The target is a lipid/polyisoprenoid-binding YceI-like domain-containing protein from Bacteroidota. The site lies mostly on its strands, where nonpolar side chains sit among polar and charged ones.

Target sequence: MQRTLTNTSASILVIMMAMGTFSLSAQKLITKTMVVDFYSTTPIEDIKAHLEDGLGIINTASNKAVFQVKIESFEFEKALMQEHFNENYLHSVRYPKAIFSVTIEGMEDWSNQGEHAVNLVGDMLVHGVTKSINVPAIIAINQAVGMELTANFTIKPEDHGIEVPSLVVAKIAESIDIHVKATFK

Starting binder, a 63-residue miniprotein: EEEEEEEEDEEEEEEMSEEDREYMRIVREMRREAYKTKDPKMKRDMLELVRDMREWIRERAAQ

In silico complex, binder last:
Amino acid sequence: MQRTLTNTSASILVIMMAMGTFSLSAQKLITKTMVVDFYSTTPIEDIKAHLEDGLGIINTASNKAVFQVKIESFEFEKALMQEHFNENYLHSVRYPKAIFSVTIEGMEDWSNQGEHAVNLVGDMLVHGVTKSINVPAIIAINQAVGMELTANFTIKPEDHGIEVPSLVVAKIAESIDIHVKATFK
Amino acid sequence: EEEEEEEEDEEEEEEMSEEDREYMRIVREMRREAYKTKDPKMKRDMLELVRDMREWIRERAAQ
């Protein structure tokens, strides 16, 4: 009665189990590490900052993601610059986090290994001010190593209501270069 | 409200693996930031994602 479908049913079950297992394990991603560097290059002084405790989550079924960093986690080479960054520029006691809430556009199949050029399209909250931005990114998927996201983009302090002191410094710091590297489990 | 969700999460975390506890801690931090977010669209988008992630972690821990 039911045995005539055994071979067909077994083939379907194997495909469904493999697709289901693969799909379930790939549906949600949480950062293992997230490093953020920013650079401001000027004729007078190069300003660099670095953090390693960024956090991110991705739902690959909806292609939605949220990334955040603690402003006080940015480390500067010079302690005075770090103090000014937190107290005078970003006001990190009042605005402790930067948050990027996005849809990942251009990612068609999360199971495909290799590099995928995508756009992170959404809202960037910095210094209490939210702005829409589009951030080009590379998502690299390697079954043995996992997933890595890298992005290089710029922000303007002025867009987020950040005031930079002195006419020379303010003119120089009109655009900040951001580099992000996140690895996922 | 928020305190009740955090208390519930802490109770469930005692039954989780170390990896799932770490995931839940991250998601819990993002939930707190979402509640602080004033932009309605951004808040809604963050809370929806956080809810989906929290549910996924609980399903993993139940296996």
């Amino acid at each position: 009665m039911q045995r005539t479908l055994t071979n067909t049913s077994a083939s379907i079950l194997v495909i469904m189990m493999a697709m289901g297992t693969f799909s379930l394990s790939a549906q949600k991603l949480i950062t293992k590490t997230m490093v953020v560097d920013f650079y401001s290059t000027t004729p007078i002084e190069d300003i660099k900052a670095h953090l390693e405790d960024g956090l991110g989550i991705i739902n690959t079924a909806s292609n939605k993601a949220v990334f955040q960093v603690k402003i006080e986690s940015f480390e500067f080479e010079k302690a005075l610059m770090q103090e000014h960054f937190n107290e005078n520029y970003l006001h990190s006691v009042r605005y402790p986090k930067a948050i990027f809430s996005v849809t990942i556009e251009g990612m068609e199949d999360w199971s495909n290994q290799g590099e995928h050029a995508v756009n992170l399209v959404g809202d960037m909250l910095v210094h209490g001010v939210t702005k829409s931005i589009n951030v080009p990114a590379i998502i690299a998927i390697n079954q043995a190593v996992g997933m890595e996201l890298t992005a290089n983009f710029t922000i303007k302090p002025e867009d987020h209501g950040i005031e930079v002191p002195s006419l020379v410094v303010a003119k120089i710091a009109e655009s900040i270069d951001i580099h992000v590297k996140a690895t996922f489990k | 409200e928020e305190e009740e969700e955090e208390e519930e999460d802490e109770e469930e975390e005692e039954e989780m693996s170390e990896e799932d506890r770490e995931y839940m801690r991250i998601v819990r931090e993002m939930r707190r930031e979402a509640y602080k977010t004033k932009d309605p669209k951004m808040k809604r988008d963050m809370l929806e994602l956080v809810r989906d992630m929290r549910e996924w972690i609980r399903e993993r821990a139940a296996q």

The binder meets the site through its second and third helices. Each mutant is made from the template, the best design so far, and compared with it. Structures and binding effects alike are computed rather than measured, so they may be mistaken.

The first mutant combines Tyr23Met and Met30Val in helix 2. Tyr23 rests on target Ile30, while Met30 spans target Leu55, Gly56, Ile57, Val66 and Gln68. This mutant is expected to be a weaker binder. Met23 still reaches target Ile30, but Val30 retains only target Val66, suggesting that valine is too short for this patch.

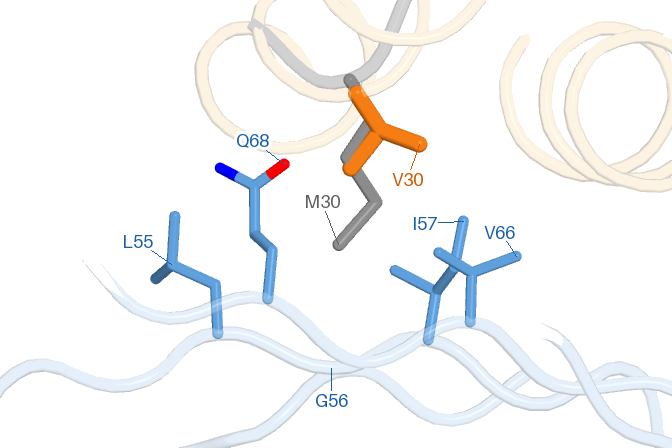
Met30Val beside target Leu55, Ile57, Val66 and Gln68, with the old side chain gray, the new one orange and target residues blue. Dashes in these pictures mark polar contacts in a single prediction; the text goes by what most predictions agree on, which may be fewer bonds.

Glu19Arg and Ile26Lys also lie in helix 2. Glu19 grazes target Lys185, and Ile26 lies against target Ile30 and Leu55. The pair scores far below the template. Arg19 and Lys26 hydrogen-bond to the target backbone at Lys185 and Thr31 respectively, but position 26 leaves target Ile30. The new bonds probably cannot repay putting a charge on a nonpolar surface.

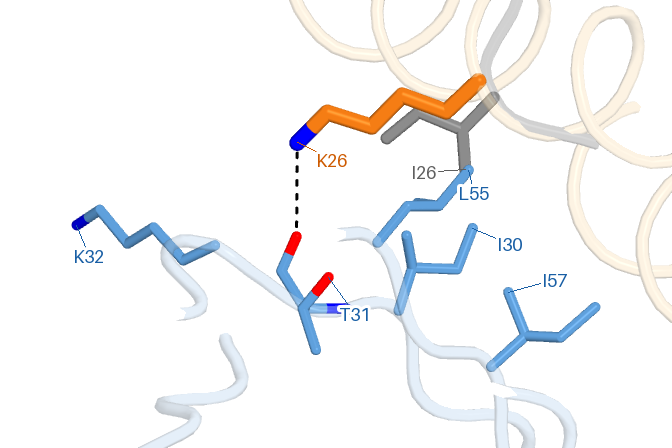
Ile26Lys with target Ile30, Thr31 and Leu55.

Glu19Asp shortens the same peripheral residue, while Met46Ile alters a helix 3 side chain that contacts target Val66 and Ile99. The calculation strongly disfavors the combination. Asp19 has no lasting contact, Ile46 meets target Val66 and Ser101, and both Ile46 and binder Met42 lose target Ile99. A branched residue may lack methionine's reach here.

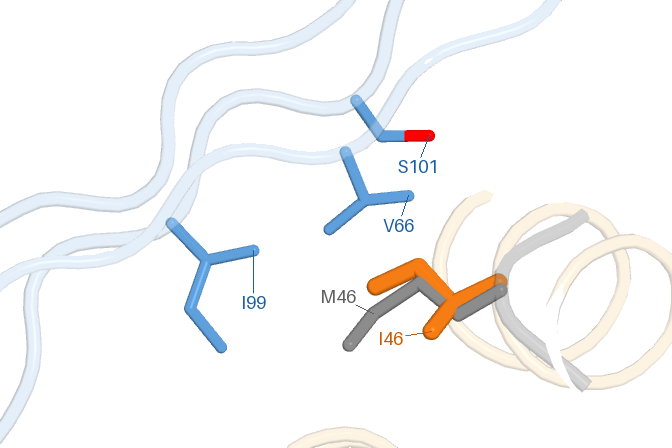
Met46Ile with target Val66, Ile99 and Ser101.

Next come Met30Ile, on the patch around target Ile57 and Val66, and Trp56Asp, in helix 3, where the ring covers target Lys28 and Ile30. Together they are predicted to improve binding, and this mutant becomes the template. Binder Ile30 keeps methionine's partners except target Leu55, and Asp56 gives up target Ile30 but forms a salt bridge with target Lys28. Either the stiffer nonpolar side chain or the charge pair could be responsible.

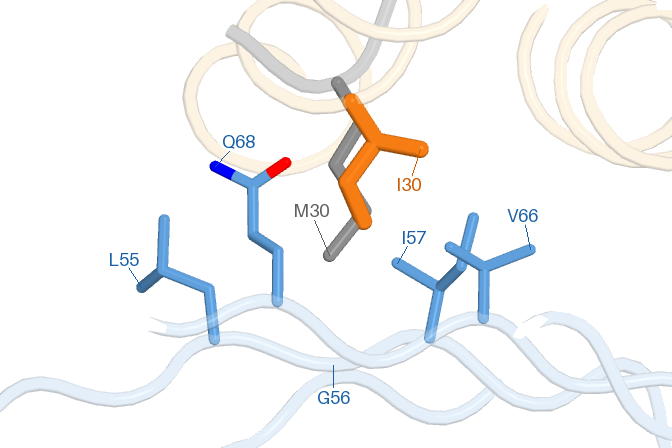
Met30Ile with target Leu55, Gly56, Ile57, Val66 and Gln68.

Met46Ala, made alone, trims the side chain lying on target Val66 and Ile99 to a methyl group. It is predicted to be highly deleterious. The binder can no longer be placed reliably, which suggests that nonpolar bulk here anchors the interface.

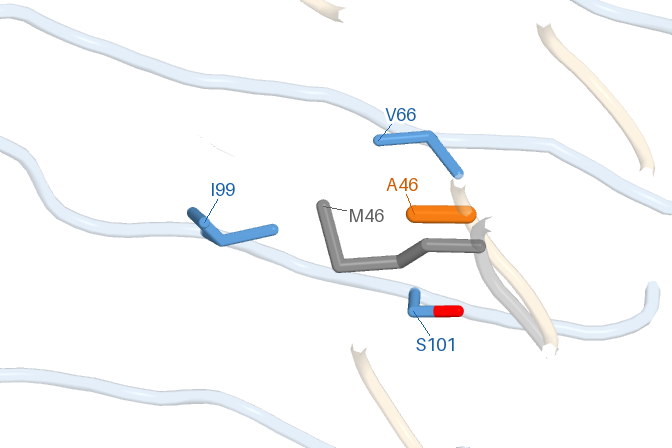
Met46Ala with target Val66, Ile99 and Ser101.

Leu49Phe enlarges a helix 3 residue nestled among target Ile57, Asn59, Lys64, Ala65 and Val66. The mutant scores below the template. Phe49 keeps these partners except Asn59, while binder Ile30 loses target Gly56 and Gln68. The ring may nudge the neighboring helix out of place.

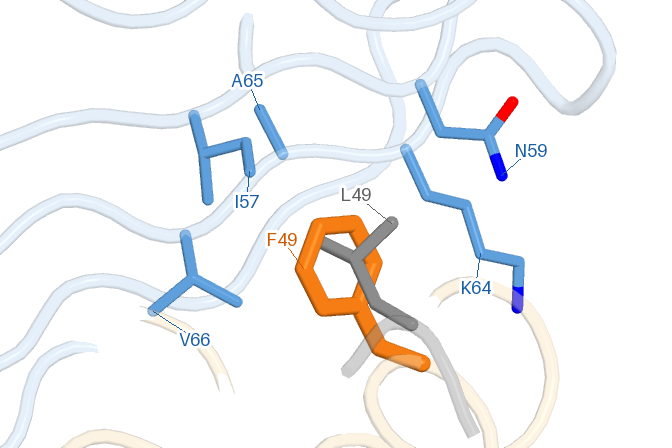
Leu49Phe with target Ile57, Asn59, Lys64, Ala65 and Val66.

Glu33Gly removes a helix 2 side chain that leans on target Lys97 and Ile99 and forms a salt bridge with that lysine. The calculation favors it, and it joins the template. Gly33 hardly meets the target, but binder Glu29 gains backbone hydrogen bonds with target Gln68 and Lys97, and binder Ile30 reaches target Leu55. Although glycine usually destabilizes helices, the freed space seems to let this one settle closer.

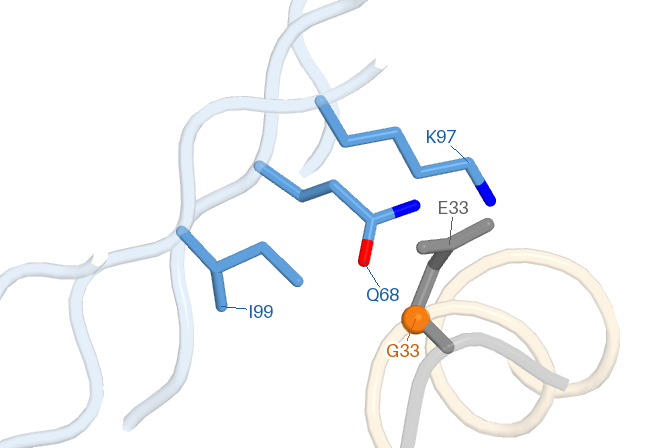
Glu33Gly with target Gln68, Lys97 and Ile99.

Arg32Asp changes a helix 2 residue that skims target Lys97, and Leu49Glu puts an acid in leucine's niche by target Ile57 and Val66. The pair is predicted to impair binding. Asp32 stays marginal. Glu49 hydrogen-bonds to target Asn59 and still touches Lys64, but abandons Ile57, Ala65 and Val66, and this lost packing is the likely cost.

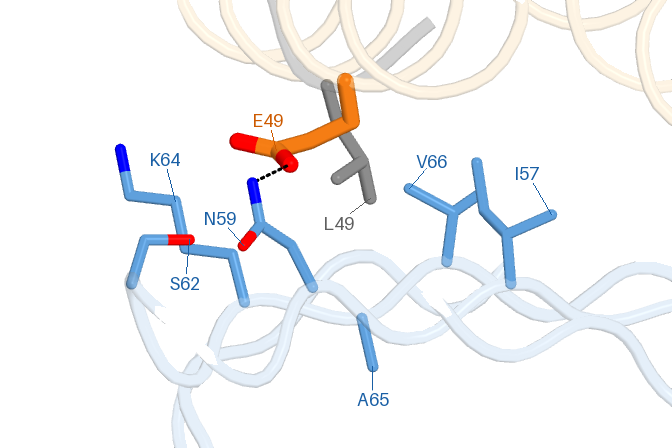
Leu49Glu with target Ile57, Asn59, Lys64 and Val66.

Arg25Lys and Met46Arg follow. Arg25, in helix 2, only brushes target Leu55, whereas Met46 now sits on target Val66, Ile99 and Ser101. A much weaker binder is expected, and no dependable arrangement of the complex emerges. Burying a charge at position 46 is the more plausible cause.

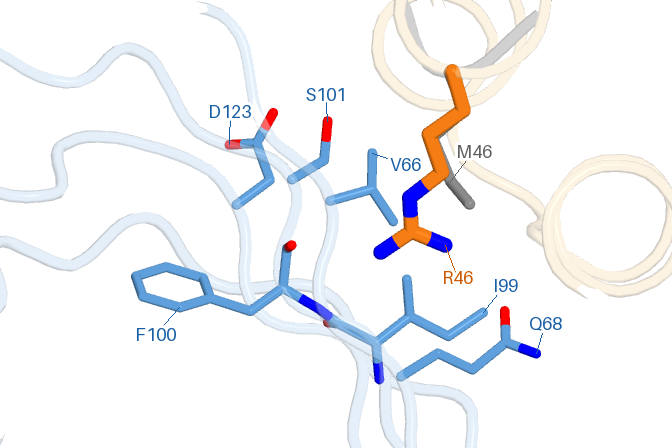
Met46Arg, overlaid on the template's pose, with target Val66, Ile99 and Ser101.

Asp45His and Asp56Gln remove acids from helix 3, one just touching target Ser101 and the other resting on target Lys28. This mutant scores far below the template. His45 contacts target Lys64 and hydrogen-bonds to Ser101 and the Val102 backbone, and Gln56 stays on target Lys28. Binder Glu29 loses its backbone hydrogen bond with target Lys97, but the contacts do not readily explain so large a drop.

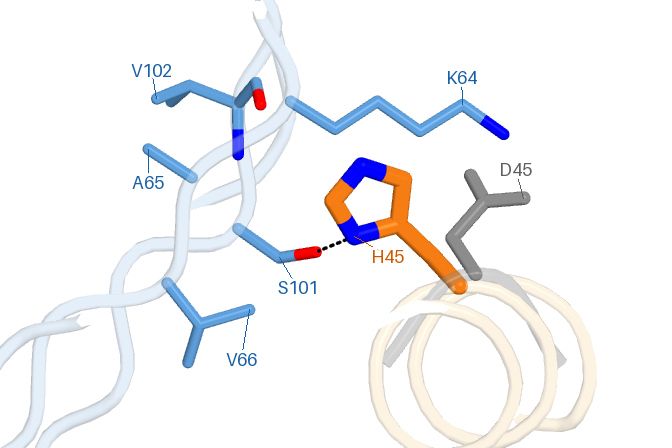
Asp45His with target Lys64, Ser101 and Val102.

Leu49Tyr introduces a phenol ring where leucine fits between target Ile57, Lys64 and Val66. The calculation strongly disfavors it and leaves the binder's position uncertain. Tyrosine probably crowds the niche as phenylalanine may, with a hydroxyl to accommodate as well.

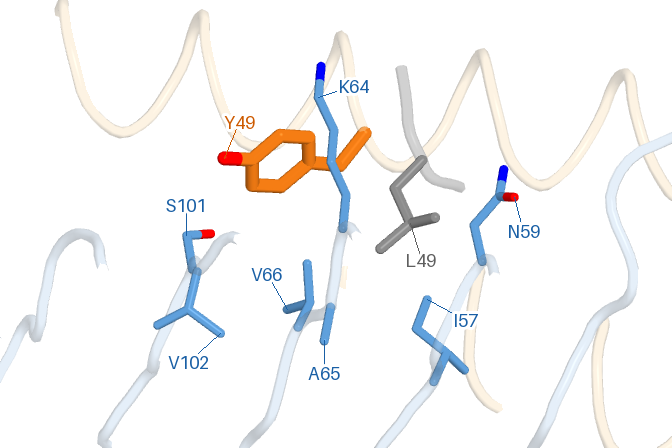
Leu49Tyr with target Ile57, Asn59, Lys64 and Val66.

Ile30Ala shrinks the binder residue covering target Leu55, Ile57 and Val66, while Gly33Arg adds a long side chain where glycine skirts target Gln68, Lys97 and Ile99. The pair is predicted to impair binding severely, with no trustworthy model of the complex. Alanine may leave a cavity, arginine may crowd and repel target Lys97, or both.

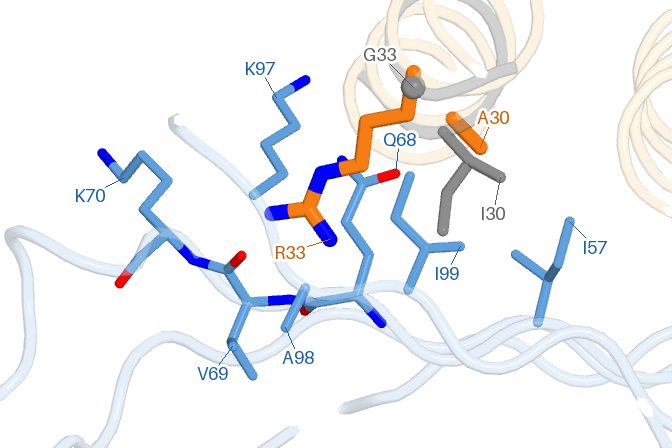
Ile30Ala and Gly33Arg, overlaid on the template's pose, with target Ile57, Gln68, Lys97 and Ile99.

Ile26Glu and Val50Glu replace nonpolar residues with acids. Ile26 contacts target Ile30 and Leu55, and Val50, in helix 3, lightly touches target Ile57. The mutant is expected to be a far weaker binder. Glu26 keeps the same neighbors, while Glu50 has no stable partner. As with lysine at position 26, a charge against nonpolar residues is a likely penalty, though Glu50 may share the blame.

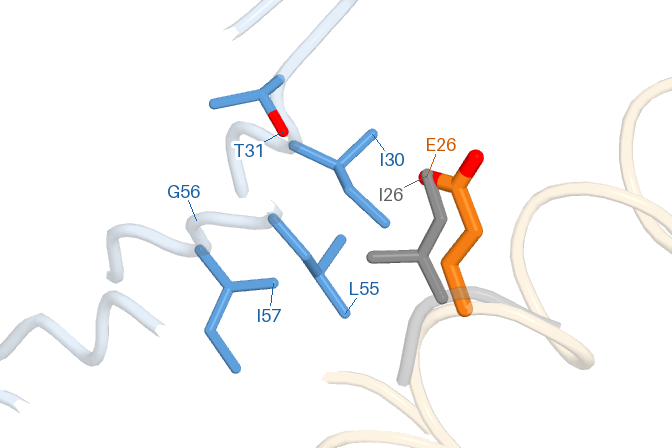
Ile26Glu with target Ile30, Leu55 and Ile57.

Glu19Gln alters a residue now clear of the target, and Asp56Trp restores the original ring where aspartate meets target Lys28. This mutant scores above the template and replaces it. Gln19 remains unengaged, whereas Trp56 covers both target Lys28 and Ile30. The broader packing probably helps, which hints that the earlier gain came from Met30Ile rather than Trp56Asp.

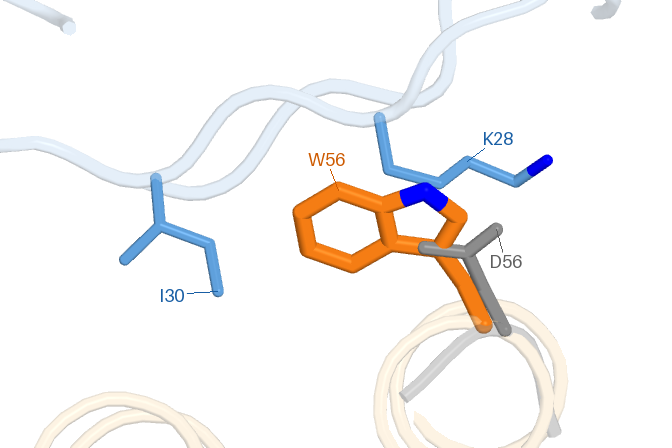
Asp56Trp with target Lys28 and Ile30.

Tyr23Phe takes the hydroxyl off the ring beside target Ile30, and Met53Glu changes a helix 3 residue lying across target Lys28, Ile30 and Ile57. The combination is predicted to be strongly deleterious. Phe23 keeps target Ile30 and adds Lys28, but Glu53 makes no persistent contact. Uncovering the target's isoleucines likely outweighs the new backbone hydrogen bonds of binder Leu49 and Arg51 with target Lys28.

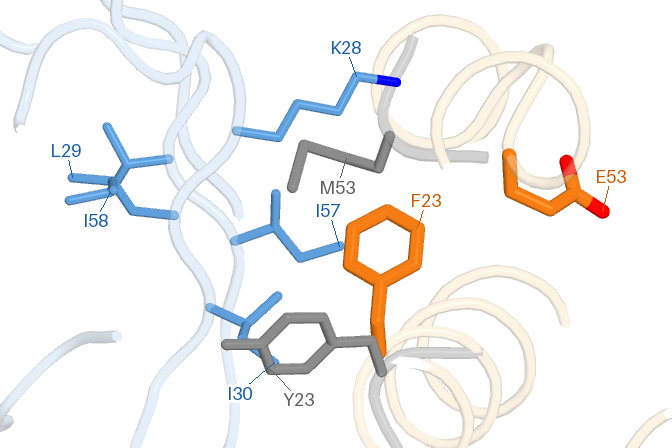
Tyr23Phe and Met53Glu with target Lys28, Ile30 and Ile57.

Asp45Asn neutralizes the acid at the edge of target Ser101, and Leu49Met lengthens the side chain among target Ile57, Asn59 and Val66. The result scores far below the template. Asn45 remains peripheral, and Met49 adds target Ile58 to leucine's partners, yet binder Ile30 loses target Gly56 and binder Asp52 loses its hydrogen bond to target Asn59. Leucine's shape may matter, or the charge of Asp45, which the histidine mutant also lacks.

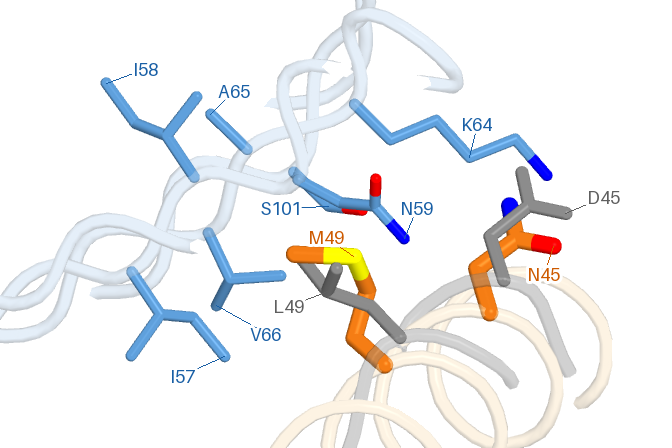
Leu49Met and Asp45Asn with target Ile57, Ile58, Asn59, Val66 and Ser101.

Arg25Tyr and Ile57Tyr change binder residues that make only glancing contact with target Leu55 and Ile30, respectively. The pair is predicted to be neutral, and the template stays. Tyr25 still just grazes target Leu55, and Tyr57 has no regular partner, so both rings appear too peripheral to add useful packing.

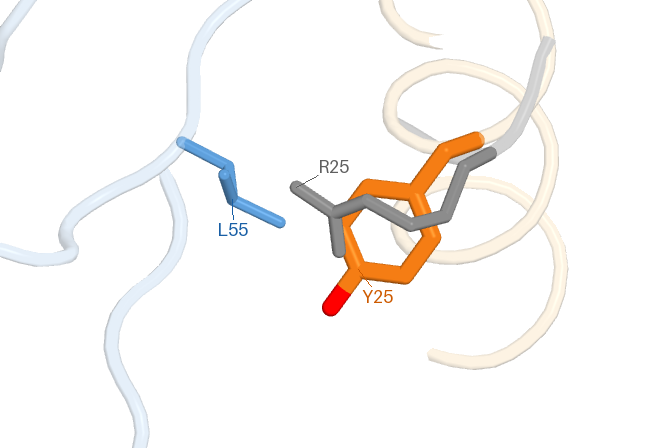
Arg25Tyr with target Leu55.

The best design overall carries Glu19Gln, Met30Ile and Glu33Gly, with Trp56 back in place. Its interface is modelled with confidence, and it is expected to be a much stronger binder than the starting design.

Final sequence: EEEEEEEEDEEEEEEMSEQDREYMRIVREIRRGAYKTKDPKMKRDMLELVRDMREWIRERAAQ

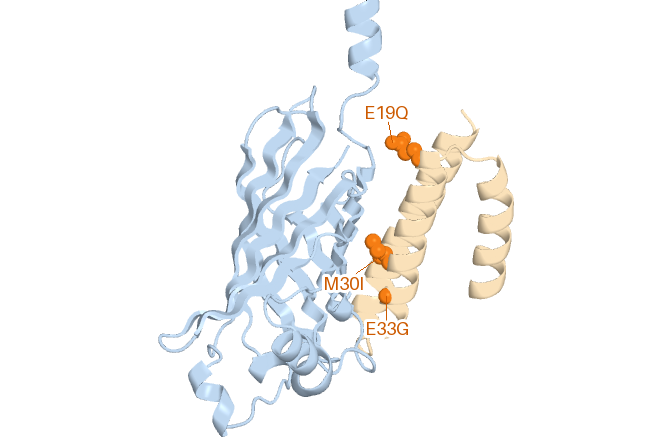
The final complex, with the target pale blue, the binder pale orange and side chains that differ from the start as orange spheres.

The predictions favor a well-fitted nonpolar face on the binder. Met46 supplies a long, uncharged side chain over target Val66 and Ile99, alongside Met42, and leucine suits position 49, between target Ile57 and Lys64, better than either aromatic ring tried. In helix 2, the calculation prefers isoleucine at position 30 and glycine at 33, which appears to let Glu29 hydrogen-bond with target Gln68 and Lys97. Binder Ile26, Met53 and Trp56 cover the region around target Ile30, although the evidence for them, as for isoleucine at binder position 30 and for keeping Asp45, comes from paired replacements.

The predictions argue against shrinking binder positions 30 or 46, putting a ring at 49, and placing charges at 26, 46, 49 or 53. On this target, an added hydrogen bond or salt bridge is not expected to make up for lost nonpolar fit.